Reading a Nanobody Interface on a Bacterial VOC Family Protein

The target is a bacterial protein of the VOC family, and the sequence shown may be one domain of it. The binder is a nanobody. Every structure and every verdict on binding below comes from computation; nothing has been measured. Numbering runs sequentially along each chain.

Target sequence: MAVKPIPEGYPQVSPYLIVPDVPRLIDFLTQAFGATEIQRHEDSAGAVAHAEVRIGDSVIMMGGTTDQWPPFPGAVYVYVEDVDAAYRRALETGATSLNEPADQFYGDRCAGVKDTNGNMWFIGTRIEDLSKEEMARRNKVEMEKRAQAAAKAAPPAT

Starting nanobody: QVQLQESGGGLVQPGGSLRLSCAASGSTSSILFFGWYRQAPGKQREQVATIFDSGSTYYADSVKGRFTISRDNAKNTVYLQMNSLKPEDTAVYYCNAGYNDSEGKLKDSWGQGTQVTVSS

In silico complex, binder last:
């Protein structure tokens, strides 16, 4: 019994990102999250057609764009030990900021970046474990704040 | 678990050159990338250059075309060749290594720093 249907070291679900610049994506993932390369397959011209990297217990798969496989920007949430450090490293590889690191009502310190291939990366550090009751209470307060802000910003009815 | 030792700093005239070296020791097989950072008096530390295992390199805009990062994998040593030095390059230069610990978590290691002074 040698073949495992779910290969050793792979989770059942892995994001697959289709990007114009696979080497650039690998460098971003390495510096931001400590990704390590699992596989790299090049075409005859030396371009990277397929690659896989490991981040902790997870795998990110990626492929280069072709006429049949146009770019399809993804969004991924990544938990890290230090969101401020990961955000800084992400910007250093050329990503642009979507949100600076900030504490969120749901108990994560969260930041957002867009990599040079156009994928969105939400980066979180859990800083507070909340009960379901406290989460519900905070969510209600937050939604009320947003509704009040939206009503204040709305143009007057004509 | 990764120790870094810089060398090669000093005093140089504007337009001159210096080459910094950084030797890594310890758990060097876990290193994913090296970087050079610098900190001028009263300023925050800023990235200067980064080099990955793949050989990809990245530079701050202020040093592009003047500085070159390189590495010797057999010696676990990274270099920063600094040409056309300007007074604005005066700073303490730090070697950085990004590595995964035994739990697969990304950590930084930093050298002690080496002074570079560009003055006429």

In its predicted pose, the starting design sits across two stretches of target helix, one running from R24 to F33 and the other from A85 to T93, with the loop at G34 beside them. In CDR1, L32 and F33 lie against T30, with L32 also reaching G34 and F33 reaching Q31. In CDR2, F52 covers D27, T30 and Q31, while S56 and Y58 hydrogen-bond to D27. In CDR3, L106 nestles among F33, G34 and R89, N100 hydrogen-bonds to the backbone of G34, K105 and K107 pair with the acidic E81, and D108 pairs with the basic R88 and R89. Framework residues Y37 and Q47 rest on E92.

1. What happens when the CDR2 tyrosine that lies on R24 and D27, and hydrogen-bonds to D27, becomes arginine (Y58R)? The mutant is a better predicted binder than the start, so R58 is carried forward. The new side chain lies against R24 and T93 and hydrogen-bonds to the backbone of E92 and T93. Arginine's length and polarity probably suit this helix end, enough to outweigh having a like charge close to R24.

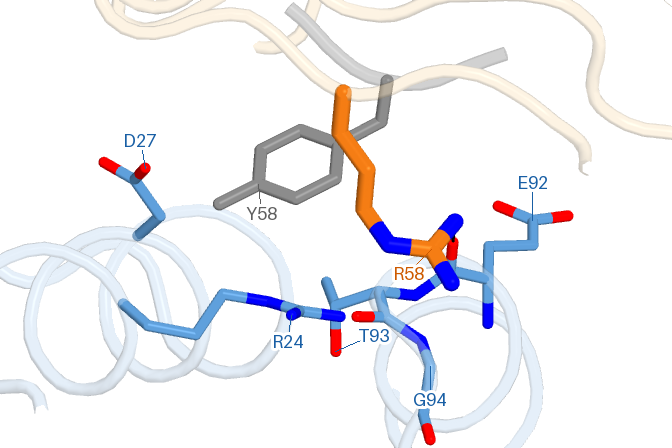
Y58R with target residues R24, D27, E92, T93 and G94; the old side chain is gray, the new one orange and the target's residues blue. Dashes in these pictures mark polar contacts in a single prediction; a bond that most other predictions lack is treated as absent in the text.

2. D108, in CDR3, forms salt bridges with the target's R88 and R89. Does it matter if the same charge sits on a longer side chain, as in D108E? By the model, this mutant is more likely to bind than the running best, and E108 joins R58. Both salt bridges remain, and E108 now also lies against R89. Elsewhere, Y37 gains a hydrogen bond to R88 and Q47 one to the backbone of E92. The extra length may simply let the acid meet the two arginines more fully.

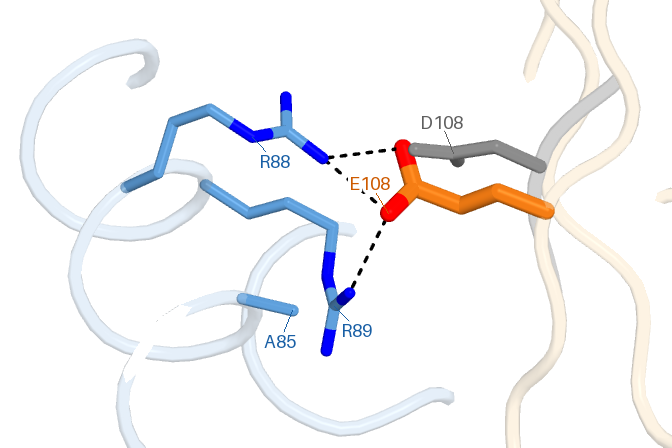
D108E with target residues A85, R88 and R89.

3. K107, also in CDR3, makes a salt bridge with the target's E81. How does the design fare if the side chain is removed altogether, with K107G? The substitution is predicted to impair binding, and K107 stays. G107 has no steady contact with the target, and Y37 loses its hydrogen bond to R88. Losing a positive charge opposite E81 is a likely part of the cause, though glycine's added flexibility could contribute.

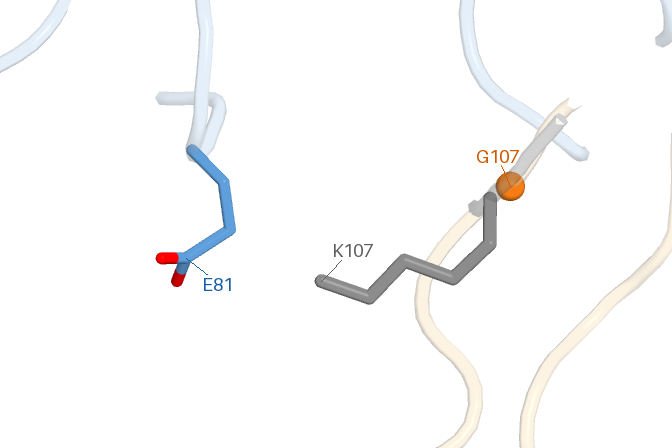
K107G with target residue E81.

4. Two substitutions now arrive together. R58I replaces the arginine that reaches R24, T93 and the backbone of T93; N100R replaces the asparagine that hydrogen-bonds to the backbone of G34. Can the interface absorb both? The pair is predicted to be severely damaging, and the running best is unchanged. The model no longer settles on a docked arrangement, so there are no new contacts to read. Isoleucine cannot replace arginine's polar bonds, and arginine is much bulkier than asparagine, but the two effects cannot be separated here.

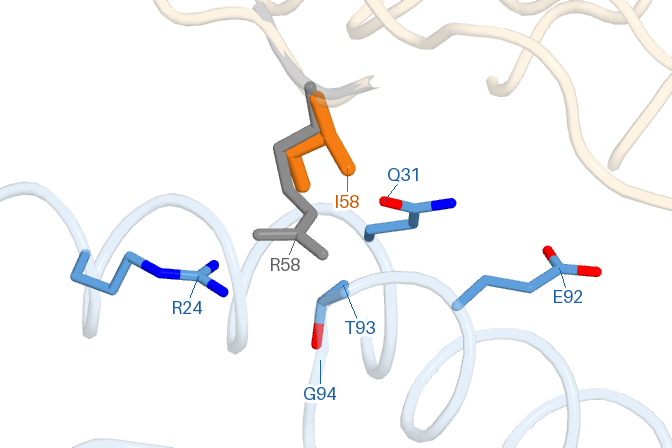
R58I laid onto the earlier design's pose, with target residues R24, Q31, E92, T93 and G94.

5. E108 holds salt bridges with R88 and R89 and lies against R89. What if its shape is nearly kept but its charge is removed, as in E108Q? This mutant is a far poorer predicted binder, so the glutamate remains. Again the model finds no dependable placement. Since glutamine is close to glutamate in size, the lost negative charge opposite two arginines is the likeliest explanation.

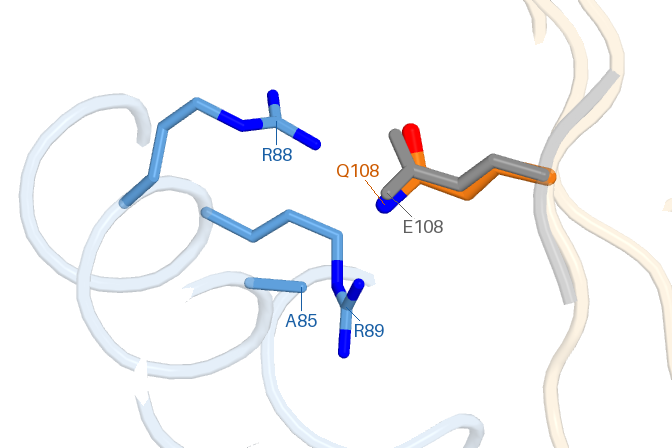
E108Q laid onto the earlier design's pose, with target residues A85, R88 and R89.

6. L106 sits in CDR3 against F33, G34 and R89 of the target. Would another flexible, greasy side chain serve there, as L106M proposes? It is predicted to be tolerated, with binding about level, and L106 is kept. M106 touches the same three residues, which fits two nonpolar side chains of similar size. The neighboring K107 loses its salt bridge with E81 in this model, without a clear change in the outcome.

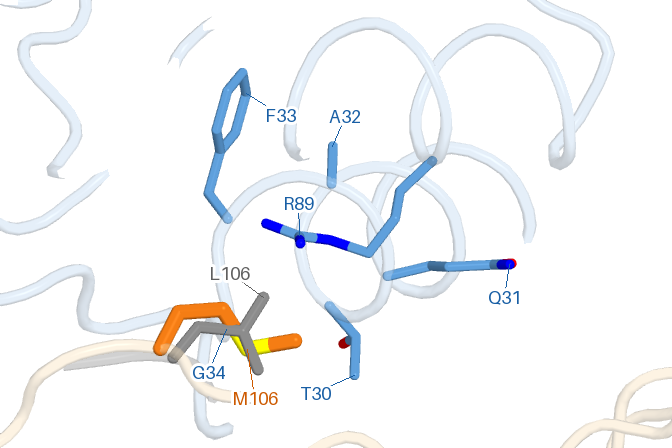
L106M with target residues T30, Q31, A32, F33, G34 and R89.

7. In CDR2, F52 covers D27, T30 and Q31, whereas its neighbor D53 has no steady contact with the target. What do F52L and D53R do together? The double mutant is predicted to improve binding, and both substitutions enter the running best. L52 still lies on D27 and T30 but leaves Q31, and R53 makes no steady contact of its own. Around them, the binder's F33 comes to rest on R89 and S54 hydrogen-bonds to D27, while Q47 drops its bond to E92. Leucine's smaller size may allow this resettling, but the gain cannot be assigned to either substitution.

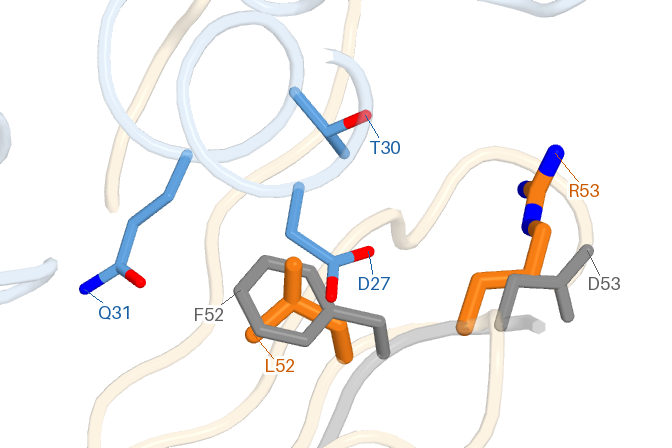
F52L and D53R with target residues D27, T30 and Q31.

8. Returning to L106, still placed against F33, G34 and R89: what if it becomes small and polar, as in L106S? Binding is predicted to be far worse, and the leucine stays. S106 only grazes the three residues that L106 covered. The likely loss is greasy bulk, which methionine retains and serine lacks.

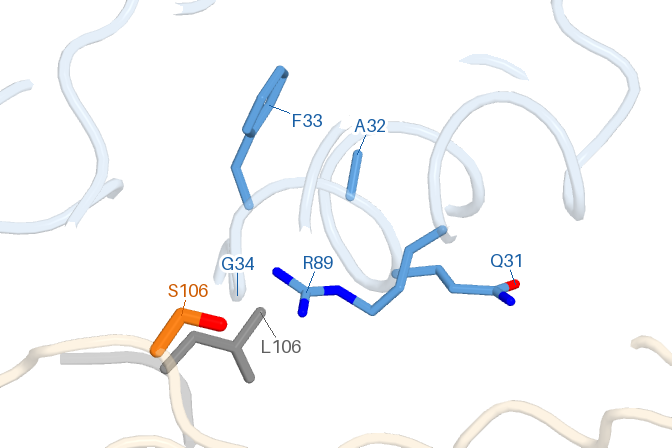
L106S with target residues Q31, A32, F33, G34 and R89.

9. Next, R58Y restores the starting tyrosine in place of an arginine that touches T93 and the backbone of E92, and L106N exchanges the leucine on F33, G34 and R89 for a polar residue. Do they work as a pair? By the model, this double mutant is less likely to bind than the running best, and neither substitution is kept. Y58 returns to R24 and D27, hydrogen-bonding to both; N106 stays on F33 and G34 and hydrogen-bonds to R89. K107 loses its salt bridge with E81. New polar bonds evidently do not make up for what is lost, though the shares of the two substitutions remain unknown.

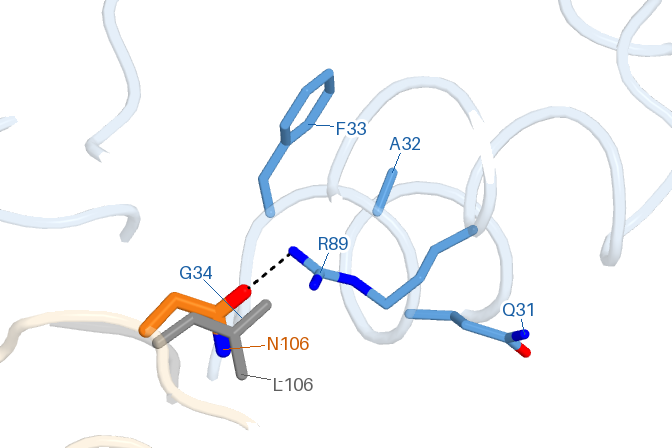
L106N with target residues Q31, A32, F33, G34 and R89.

10. L52 lies on D27 and T30, and S56 hydrogen-bonds to D27. What remains of this part of CDR2 when both are trimmed, by L52G and S56A? The combination is predicted to be strongly damaging, so both originals stay. Neither new residue keeps a steady contact, and S54 also loses its hydrogen bond to D27. The loss of nonpolar bulk and of a polar partner for D27 may both matter, and this mutant cannot rank them.

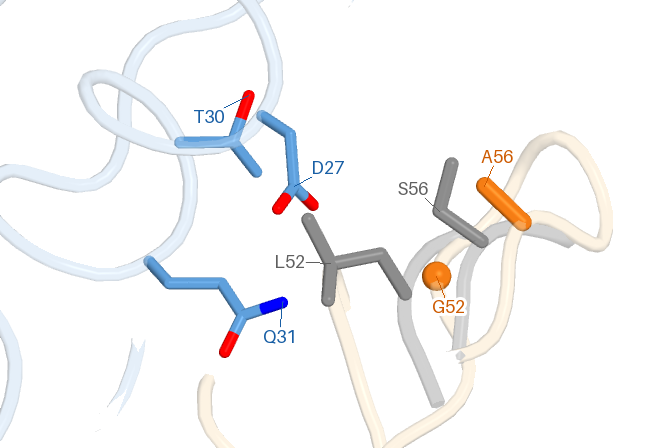
L52G and S56A with target residues D27, T30 and Q31.

11. Could larger aromatic side chains fill the surface better? L32F changes a CDR1 leucine resting on G34, and L106F changes the CDR3 leucine on F33, G34 and R89. Together they make a much poorer predicted binder, and both leucines are retained. F32 touches G34 and T36, and F106 keeps all three of its predecessor's neighbors. Yet the binder's F33 leaves R89, S54 loses D27 and N100 loses the backbone of G34. The added bulk may push nearby residues out of place, but which phenylalanine is responsible is unclear.

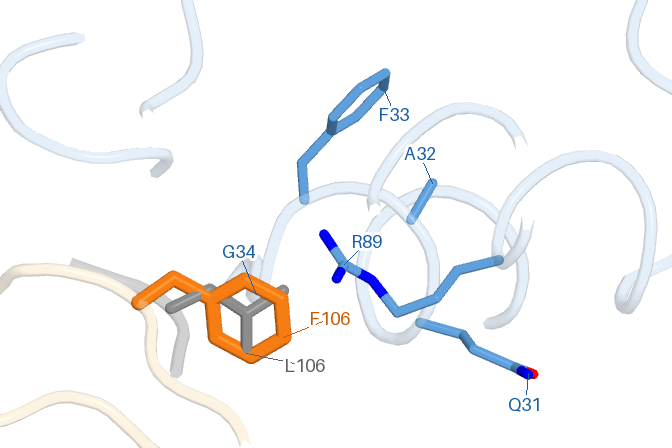
L106F with target residues Q31, A32, F33, G34 and R89.

12. How closely must the nonpolar side chain on D27 and T30 be matched? L52V shortens it slightly. The prediction is essentially level with the running best, and L52 remains. V52 touches the same two residues, which suggests that a modest, branched nonpolar side chain is enough here.

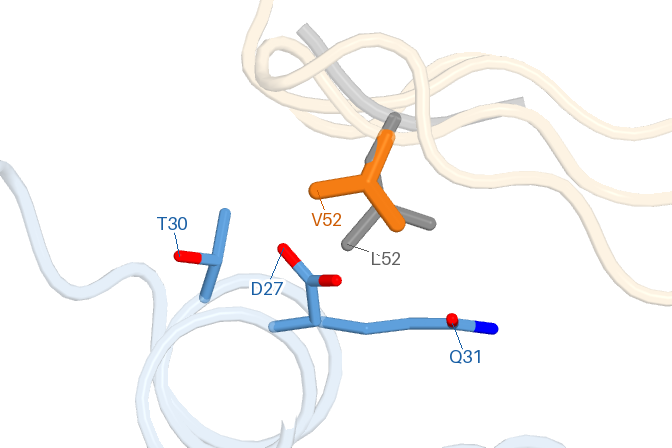
L52V with target residues D27, T30 and Q31.

13. L52Y puts an aromatic ring where leucine lies on D27 and T30, while S54D turns a serine that hydrogen-bonds to D27 into an acid. What does the pair do? It is predicted to be badly damaging, and neither change is adopted. No reliable docked arrangement emerges. An acid facing the acidic D27 should be repelled, which offers a plausible reason, but the tyrosine may also contribute.

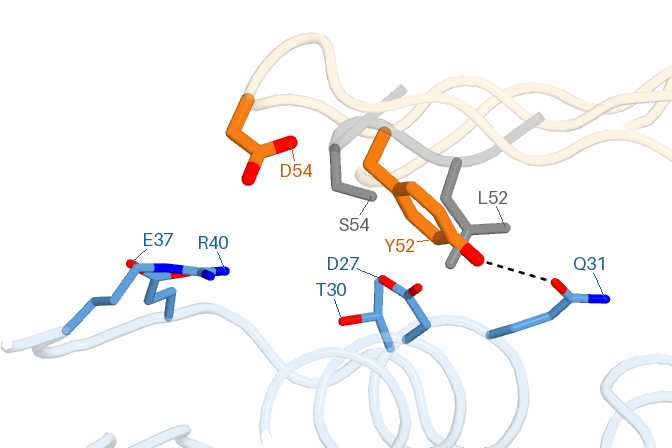
L52Y and S54D with target residues D27, T30, Q31, E37 and R40.

14. R58 sits close to R24, a like charge, while hydrogen-bonding to the backbone of E92 and touching T93. Would reversing its charge, with R58E, be an advantage? The model says the opposite: this mutant is far less likely to bind, and R58 stays. E58 does form a salt bridge with R24, and T50 comes to rest on Q31, but the contacts with E92 and T93 are gone. A negative charge near the acidic E92 and D27 may cost more than the new bridge returns.

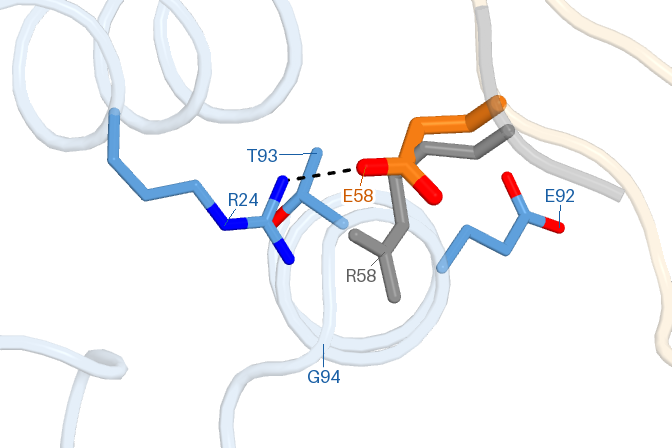
R58E with target residues R24, E92, T93 and G94.

15. T50, in CDR2, makes only a marginal contact with Q31. Does trimming it to serine, as in T50S, matter? The substitution is predicted to be neutral, and T50 is kept. S50 has the same slight contact, so a small change at the margin of the interface has little to disturb.

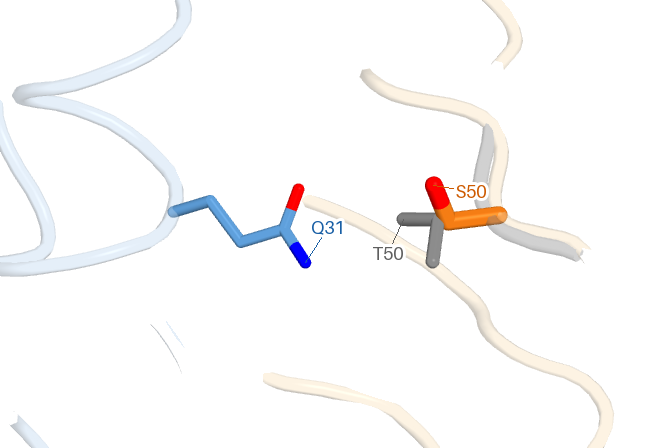
T50S with target residue Q31.

16. S54 hydrogen-bonds to D27. What if it becomes threonine, which keeps the hydroxyl but adds bulk (S54T)? Predicted binding stays about where it was, and S54 remains. T54 just brushes D27 and the hydrogen bond is absent, so that bond, taken alone, seems to carry little weight.

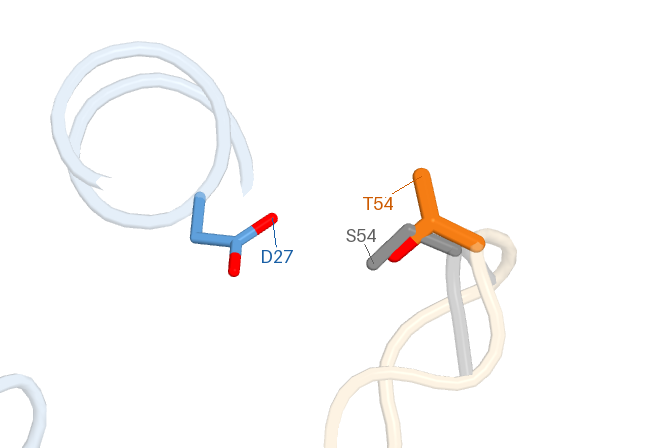
S54T with target residue D27.

17. Finally, two CDR1 substitutions come together: L32P alters the leucine on G34, and F33Y adds a hydroxyl to the ring that lies on Q31 and R89. Does the loop still serve? The pair is predicted to be greatly damaging, and neither is carried forward. Y33 keeps both of its neighbors, but P32 has only slight contact with T30 and G34, S54 loses its bond to D27, and L106 leaves R89. Proline's rigidity may reshape the loop, though tyrosine's part is not isolated.

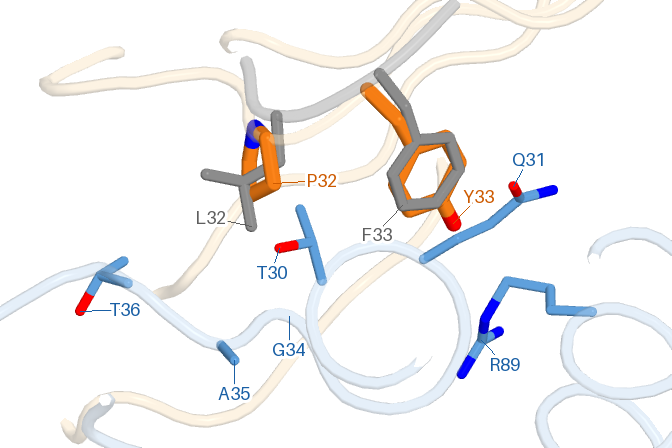
F33Y and L32P with target residues T30, Q31, G34, A35, T36 and R89.

The overall best is therefore the running best from the seventh mutant, carrying Y58R, D108E, F52L and D53R. It is a far better predicted binder than the starting design.

Final design: QVQLQESGGGLVQPGGSLRLSCAASGSTSSILFFGWYRQAPGKQREQVATILRSGSTRYADSVKGRFTISRDNAKNTVYLQMNSLKPEDTAVYYCNAGYNDSEGKLKESWGQGTQVTVSS

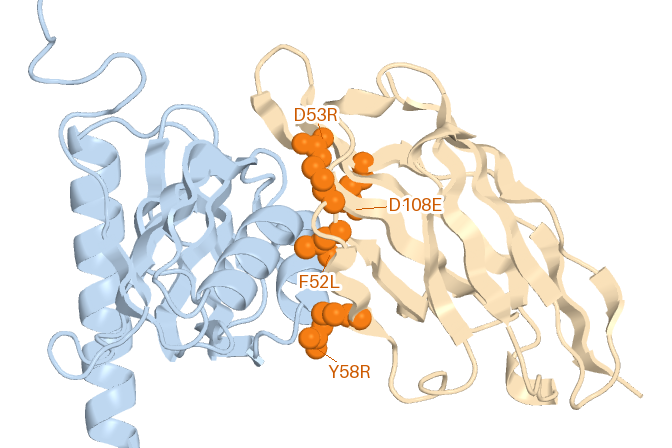
The whole final complex, with the target pale blue, the binder pale orange and the side chains that differ from the start shown as orange spheres.

What does this target want from a binder? The predictions favor a negative charge at position 108 facing R88 and R89: glutamate is preferred to aspartate, and neutral glutamine fails badly. At 106 they favor a medium-sized nonpolar side chain against F33, G34 and R89. Leucine and methionine serve equally, serine does not, and asparagine and phenylalanine appear only in losing pairs. Position 58 suits a long, polar, positively charged side chain reaching E92 and T93; arginine surpasses tyrosine, and glutamate is strongly disfavored. At 52, leucine or valine covers D27 and T30 well, while glycine and tyrosine are doubtful, each having been tried only alongside another change. A lysine at 107, opposite E81, is better kept than replaced by glycine. Positions 50 and 54 accept small, conservative changes, but an added acid near D27 looks risky. In CDR1, L32 and F33 are best left alone until their substitutions are tested singly.